The target is a CdiI immunity protein domain-containing protein from Paracoccaceae.

Target sequence: MNFGDWRNSILCYLSADSFEPEVLKARLHASPGWREEFRLAFEAALAANNFNIVEWQRDLNFQFGSDRELRAWLEKVFKFLFASGGTPTAPGQ

Starting binder: MEEEEEKEEEIEETIEELAKEVKEEREKLLKELSDSDNSDDPDALDKIEVKLFMSAKQKIRELTDFPNNEKKRIFKEMFKFIYALFDDLIKKRQ

Here is the predicted structure of the unmutated complex.
Amino acid sequence: MNFGDWRNSILCYLSADSFEPEVLKARLHASPGWREEFRLAFEAALAANNFNIVEWQRDLNFQFGSDRELRAWLEKVFKFLFASGGTPTAPGQ
Amino acid sequence: MEEEEEKEEEIEETIEELAKEVKEEREKLLKELSDSDNSDDPDALDKIEVKLFMSAKQKIRELTDFPNNEKKRIFKEMFKFIYALFDDLIKKRQ
């Protein structure tokens, strides 16, 4: 199973270059198998908690004040996509 | 004012060139999918769409003639373009 696709999807849909969280959610809803693979990979990444903030800031083109802020934002994204969380905002707004 | 018009034309030309490259890459990836063991994977189209988004993003990052705000505009138009290429196919799969 290729878990890298969840990260690339976040980098494409939720970057400063194009911030479209509702589009990502709609794509996952249209593809239940991919949605489940994405959820499992993302959940595992959150549990591992070894995000490289330098790479994430570069690739998202956002600044986070700390590793904790990056994780908190990713948790909001997860709750939006897979639970009852509200639509996430771009970091620093 | 004349400078703004030249910049808009340059942006539109860049988008047209990138769109041609994306269409070519899409055809290549769809052909590779049809030739592969993954041809029955219902999620393959979404994975190809993400690959094309990443490819377009990288090509835009490599552009040297545009400031970052213009690169963001170019990517937004490419995002809309790639999304439209796949939206109908993905929805019909359901």

All structures and binding effects here are predicted by computation, and none is an experimental measurement.

## Variant 1

What follows from mutating the binder's lysine 57 to arginine in helix 2 and glutamine 94 to aspartate at the C-terminus?

Result: Predicted affinity is essentially unchanged. Neither design has a reliably modelled binding mode, so contacts offer no explanation. The starting binder remains the incumbent, the best design so far.

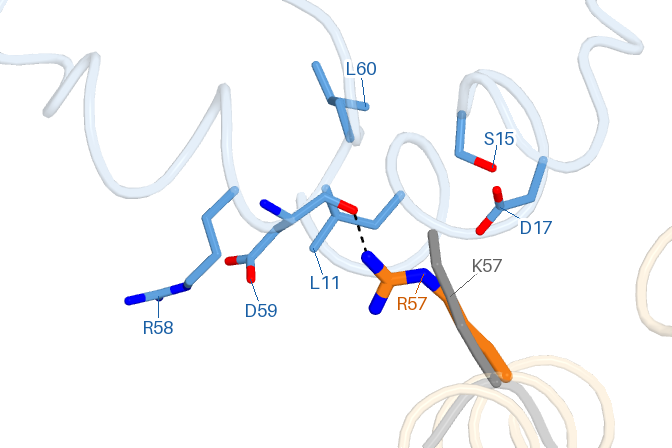
Lysine 57 to arginine near target Leu11 and Asp59, with the old side chain gray, the new one orange and target residues blue. These views use one predicted model apiece and draw its polar contacts as dashes; the text follows the consensus of the predictions, so the two can differ.

## Variant 2

How does the binder fare with aspartate 46 to alanine in helix 2 and phenylalanine 86 to isoleucine in helix 3?

Result: It scores above the incumbent, and both mutations carry forward. A credible complex emerges, with Ala46 against target Trp34 and Ile86 grazing target Arg27. A small nonpolar group may suit the tryptophan ring better than a carboxylate, though either mutation could be responsible.

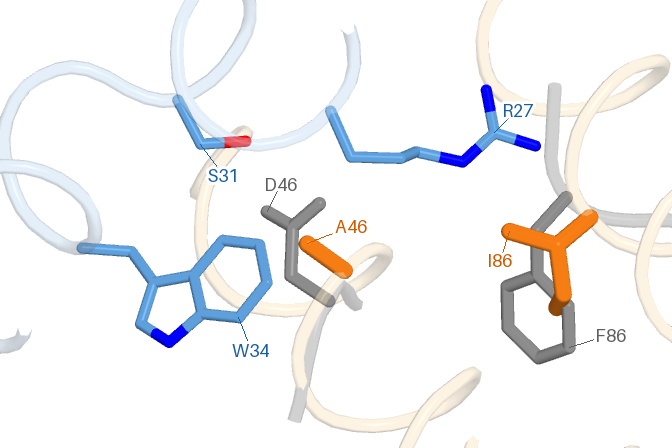
Aspartate 46 to alanine and phenylalanine 86 to isoleucine, with target Arg27 and Trp34.

## Variant 3

What do aspartate 43 to arginine and glutamate 49 to tyrosine, both in helix 2, do?

Result: Predicted affinity falls sharply, and the binding mode becomes uncertain. In the incumbent, Asp43 rests on target Gly33 and Trp34 and hydrogen-bonds to the latter's backbone. Glu49 hydrogen-bonds to target Tyr13 and forms a salt bridge with target Arg27. Both replacements are bulkier and remove a negative charge.

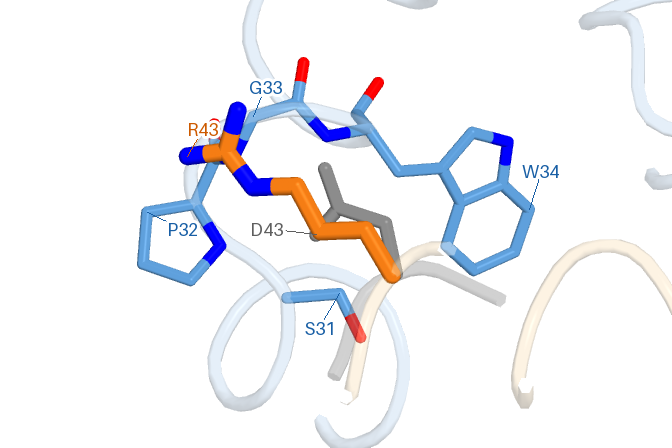
Aspartate 43 to arginine, overlaid on the earlier design's pose, by target Gly33 and Trp34.

## Variant 4

And if the same positions change by aspartate 43 to asparagine and glutamate 49 to proline?

Result: The variant ranks worse, with no dependable placement. Asparagine keeps aspartate's size but accepts hydrogen bonds less strongly. Proline cannot form the salt bridge to target Arg27 and may distort helix 2.

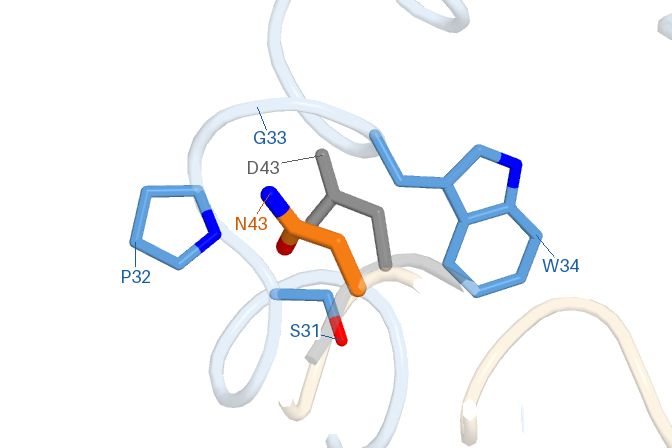
Aspartate 43 to asparagine beside target Gly33 and Trp34.

## Variant 5

How does helix 2 take alanine 46 to phenylalanine, lysine 47 to arginine and valine 50 to aspartate?

Result: The variant scores below the incumbent, and its docking is unresolved. Binder Ala46 and Val50 normally touch target Trp34, while Lys47 pairs with target Glu37. Arginine keeps that charge, so crowding at 46 or a partly buried acid at 50 seems likelier to hurt.

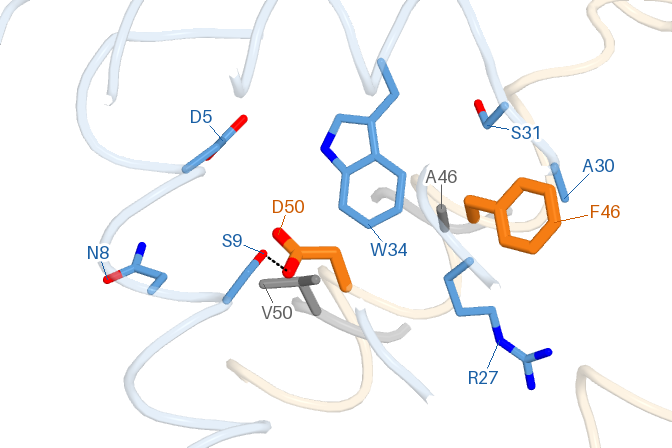
Valine 50 to aspartate and alanine 46 to phenylalanine, near target Asn8 and Trp34.

## Variant 6

What about alanine 46 to threonine with glutamate 49 to tyrosine?

Result: The ranking is far worse, and no convincing complex forms. Threonine brings a branched, polar group to the spot beside target Trp34, and tyrosine again removes the charge facing target Arg27. The recurring drop casts suspicion on replacing Glu49 without isolating it.

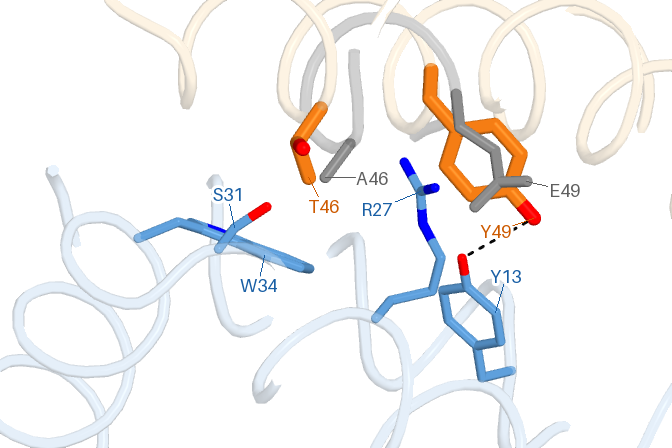
Glutamate 49 to tyrosine and alanine 46 to threonine, with target Tyr13, Arg27 and Trp34.

## Variant 7

Where do aspartate 43 to asparagine, lysine 47 to leucine and, in helix 3, isoleucine 90 to glutamine leave the binder?

Result: Predicted affinity falls, and the placement is unreliable. Leucine cannot form a salt bridge with target Glu37, asparagine may hold the target's Trp34 backbone less well, and glutamine replaces a nonpolar contact with target Arg27. Any of these could contribute.

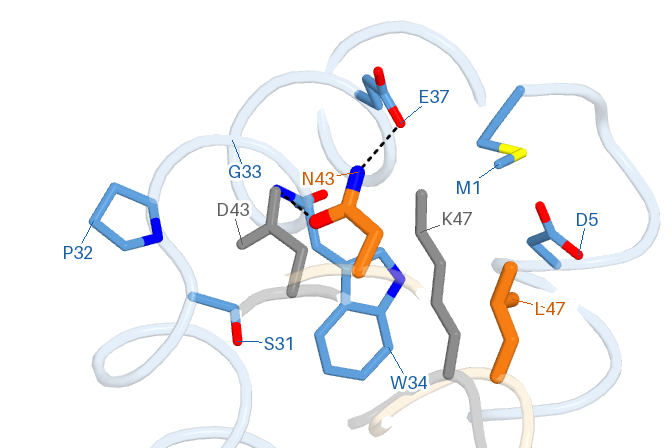
Aspartate 43 to asparagine and lysine 47 to leucine, near target Trp34 and Glu37.

## Variant 8

What is the effect of lysine 51 to arginine in helix 2 and aspartate 87 to glutamate in helix 3?

Result: The variant ranks about level, so the incumbent stays. Both mutations conserve charge. Glu87 preserves the salt bridge to target Arg27, while Arg51 gives up the lysine's contact with target Phe3 at no evident cost.

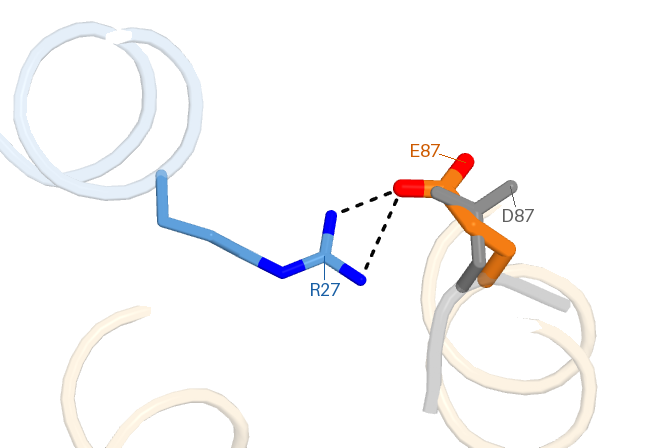
Aspartate 87 to glutamate opposite target Arg27.

## Variant 9

How does helix 3 respond to phenylalanine 79 to aspartate and isoleucine 90 to threonine?

Result: The variant scores far below the incumbent and lacks a trustworthy binding mode. Phe79 normally lies against target Tyr13, Ser18 and Glu20, where aspartate would lose the ring's packing and could repel the glutamate. Threonine also offers target Arg27 less nonpolar surface.

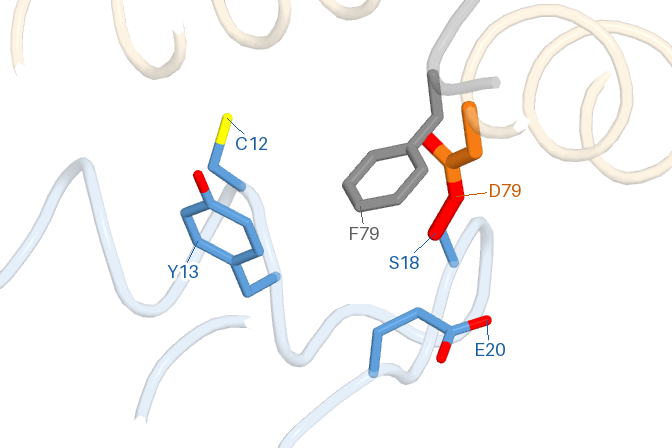
Phenylalanine 79 to aspartate among target Tyr13, Ser18 and Glu20.

## Variant 10

What comes of glutamate 2 to leucine in helix 1 and phenylalanine 53 to methionine in helix 2?

Result: Predicted affinity holds about steady, and neither mutation is kept. Position 2 makes no lasting contact either way. Met53 still touches target Cys12 but loses target Tyr13, while binder Lys57 gains a salt bridge to target Asp17. A ring at 53 appears dispensable.

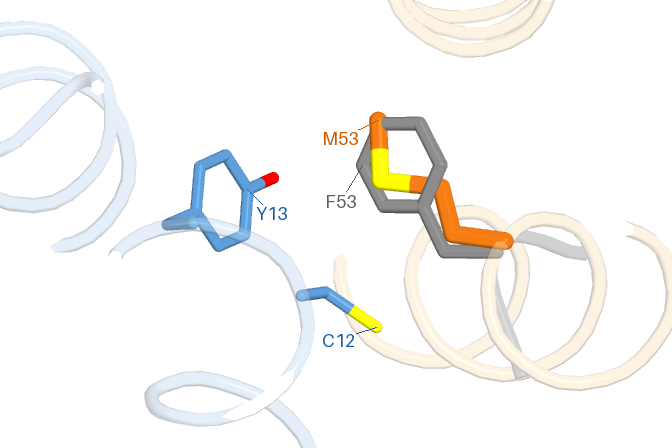
Phenylalanine 53 to methionine beside target Cys12 and Tyr13.

## Variant 11

What happens with proline 42 to lysine and lysine 57 to arginine in helix 2, plus phenylalanine 75 to threonine in helix 3?

Result: Predicted affinity rises, making this the incumbent. Where proline only brushes the target, Lys42 leans on Ala30 and hydrogen-bonds through its backbone to Ser31. Arg57 loses a hydrogen bond to the target's Leu11 backbone, keeps one to its Asp59 backbone and adds a salt bridge with that aspartate. Thr75 retains target Asp17 but leaves Ser18. The new polar contacts may explain the gain, although Arg57 brings no evident benefit in variant 1.

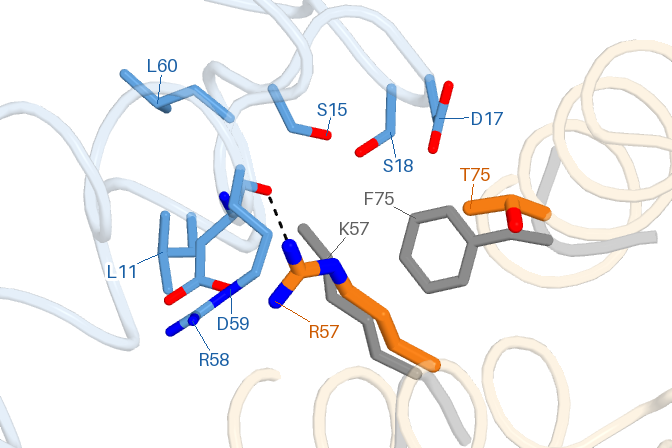
Lysine 57 to arginine and phenylalanine 75 to threonine, with target Asp17 and Asp59.

## Variant 12

How do glutamate 49 to glutamine and phenylalanine 79 to asparagine compare?

Result: They rank far worse. Gln49 hydrogen-bonds to target Tyr13 and Arg27, but the salt bridge is gone. Asn79 hydrogen-bonds to target Ser18 while losing the packing on Tyr13 and Glu20. Neutral hydrogen bonds apparently fail to replace the charge, the ring or both.

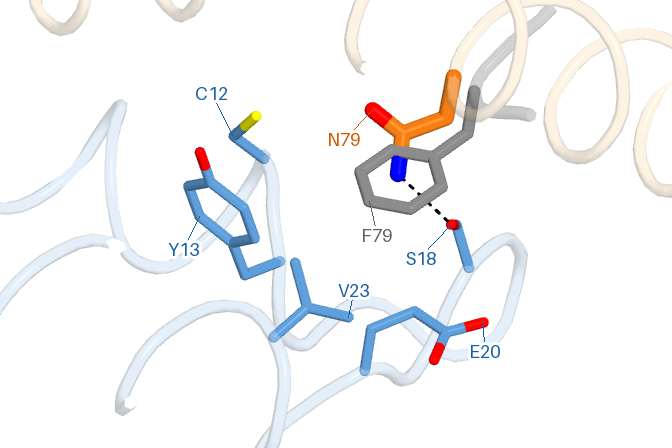
Phenylalanine 79 to asparagine near target Tyr13, Ser18 and Glu20.

## Variant 13

What if helix 2 carries aspartate 43 to serine, phenylalanine 53 to tyrosine and arginine 57 to glutamate?

Result: Predicted affinity falls steeply, and the complex is no longer well defined. Glu57 would face target Asp59 with like charge, and serine may be too short to reach the target's Trp34 backbone. The effect of tyrosine, where Phe53 touches target Cys12 and Ser18, cannot be separated.

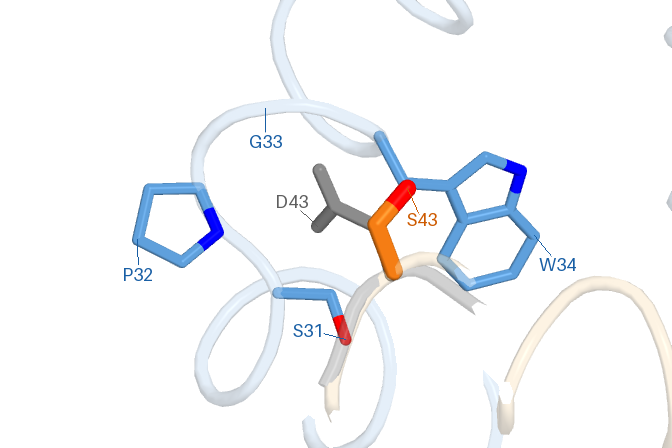
Aspartate 43 to serine, overlaid on the earlier design's pose, by target Gly33 and Trp34.

## Variant 14

What do lysine 47 to isoleucine and phenylalanine 79 to tyrosine bring?

Result: The pair scores far below the incumbent. Ile47 loses both the packing on target Trp34 and the salt bridge to Glu37. Tyr79 keeps target Ser18 but trades Tyr13 and Glu20 for Cys12, perhaps to accommodate its hydroxyl.

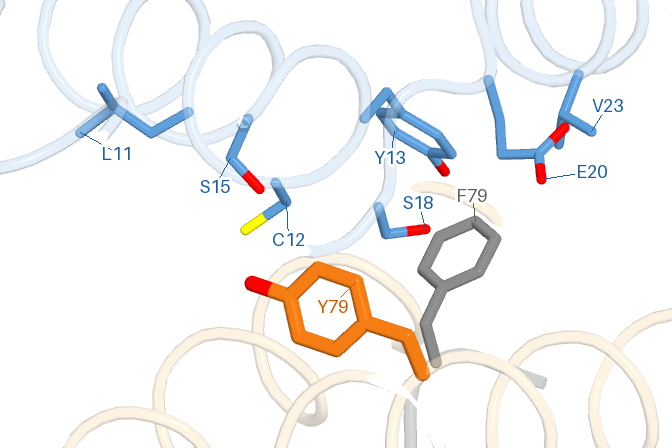
Phenylalanine 79 to tyrosine among target Cys12, Tyr13, Ser18 and Glu20.

## Variant 15

How does the binder do with aspartate 43 to leucine and valine 50 to alanine?

Result: It ranks far worse. Leu43 touches target Trp34 but cannot hydrogen-bond to its backbone. Ala50 reaches only target Asn8, where valine also covers Ser9, Cys12 and Tyr13. Binder Lys47 switches from target Glu37 to Asp5, suggesting that this end of helix 2 shifts.

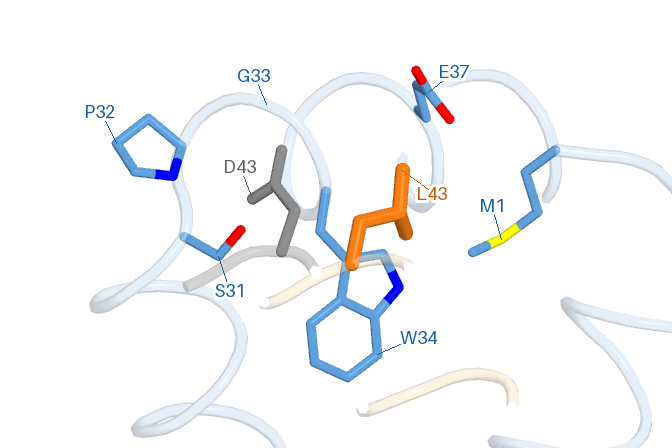
Aspartate 43 to leucine near target Gly33, Trp34 and Glu37.

## Variant 16

What follows from phenylalanine 53 to lysine in helix 2 and lysine 76 to glutamine in helix 3?

Result: Predicted affinity rises sharply, and this variant becomes the incumbent. Phenylalanine only packs on target Cys12 and Ser18. Lys53 lies along target Cys12 and Tyr13, hydrogen-bonds to the Cys12 backbone and forms a salt bridge with Glu20. Gln76 turns simple contact with target Asp17 into a hydrogen bond to its backbone, and binder Tyr83 gains one to target Glu20. This polar network plausibly drives the gain, though neither mutation is tested alone.

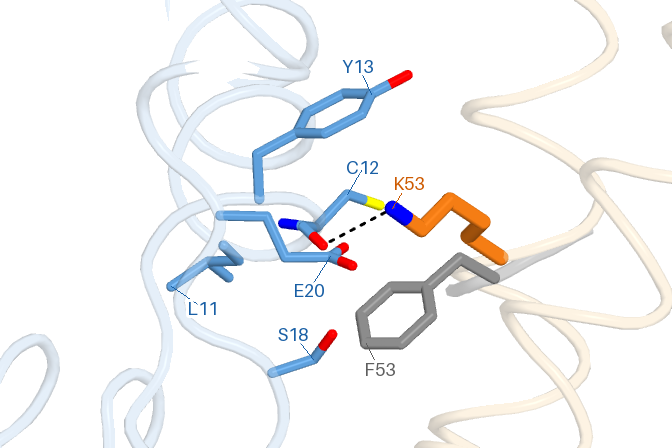
Phenylalanine 53 to lysine with target Cys12, Tyr13 and Glu20.

## Variant 17

What do arginine 73 to glutamine, isoleucine 74 to alanine and tyrosine 83 to glutamate do in helix 3?

Result: The variant scores below the incumbent. Positions 73 and 74 have no persistent target contact before or after. Tyr83 hydrogen-bonds to target Glu20 and rests on Val23, whereas Glu83 merely skims target Val23 and Arg27. Binder Lys53 also loses its bonds to target Cys12 and Glu20, so the network seems to unravel, despite a salt bridge gained between binder Asp87 and target Arg27.

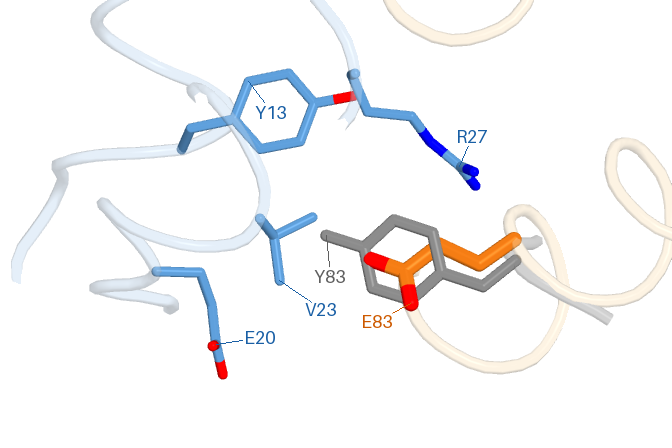
Tyrosine 83 to glutamate near target Glu20, Val23 and Arg27.

## What the target wants

Variant 16 is the best overall, ranking far better than the start, with a confidently modelled interface. It combines the mutations of variants 2, 11 and 16.

Final binder: MEEEEEKEEEIEETIEELAKEVKEEREKLLKELSDSDNSDDKDALAKIEVKLKMSARQKIRELTDFPNNEKKRITQEMFKFIYALIDDLIKKRQ

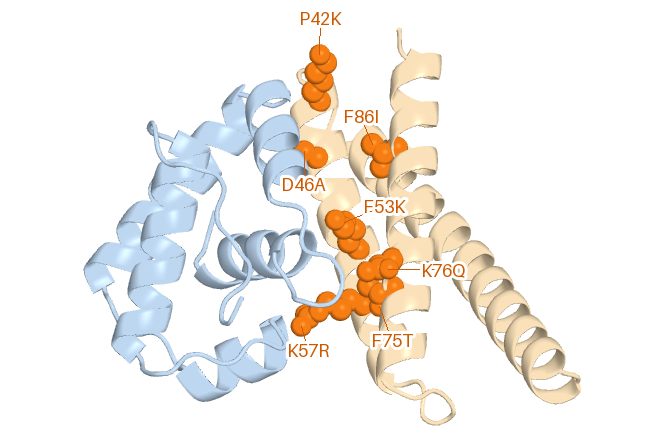
The final complex, with the target pale blue, the binder pale orange and side chains that differ from the start as orange spheres.

The predictions favor an interface carried by binder helices 2 and 3, though every position is judged from combined mutations. Around target Trp34, helix 2 does best with aspartate at 43 to bond to the backbone, small alanine at 46 and nonpolar valine at 50. Complementary charges flank this patch, with binder Lys47 facing target Glu37, Glu49 facing target Arg27 and Lys53 facing target Glu20. Binder Lys42 bonds to target Ser31, Met54 covers target Leu11 and Cys12, and Arg57 reaches the target's Asp59 backbone.

On helix 3, the predictions favor Thr75 and a hydrogen-bonding Gln76 at target Asp17, Phe79 against target Ser18, and Tyr83 bonding to target Glu20. They argue against removing the binder's charges at 43, 47 or 49, enlarging Ala46, shrinking Val50, replacing Phe79 with a more polar residue, and placing acids at 50, 57, 79 or 83.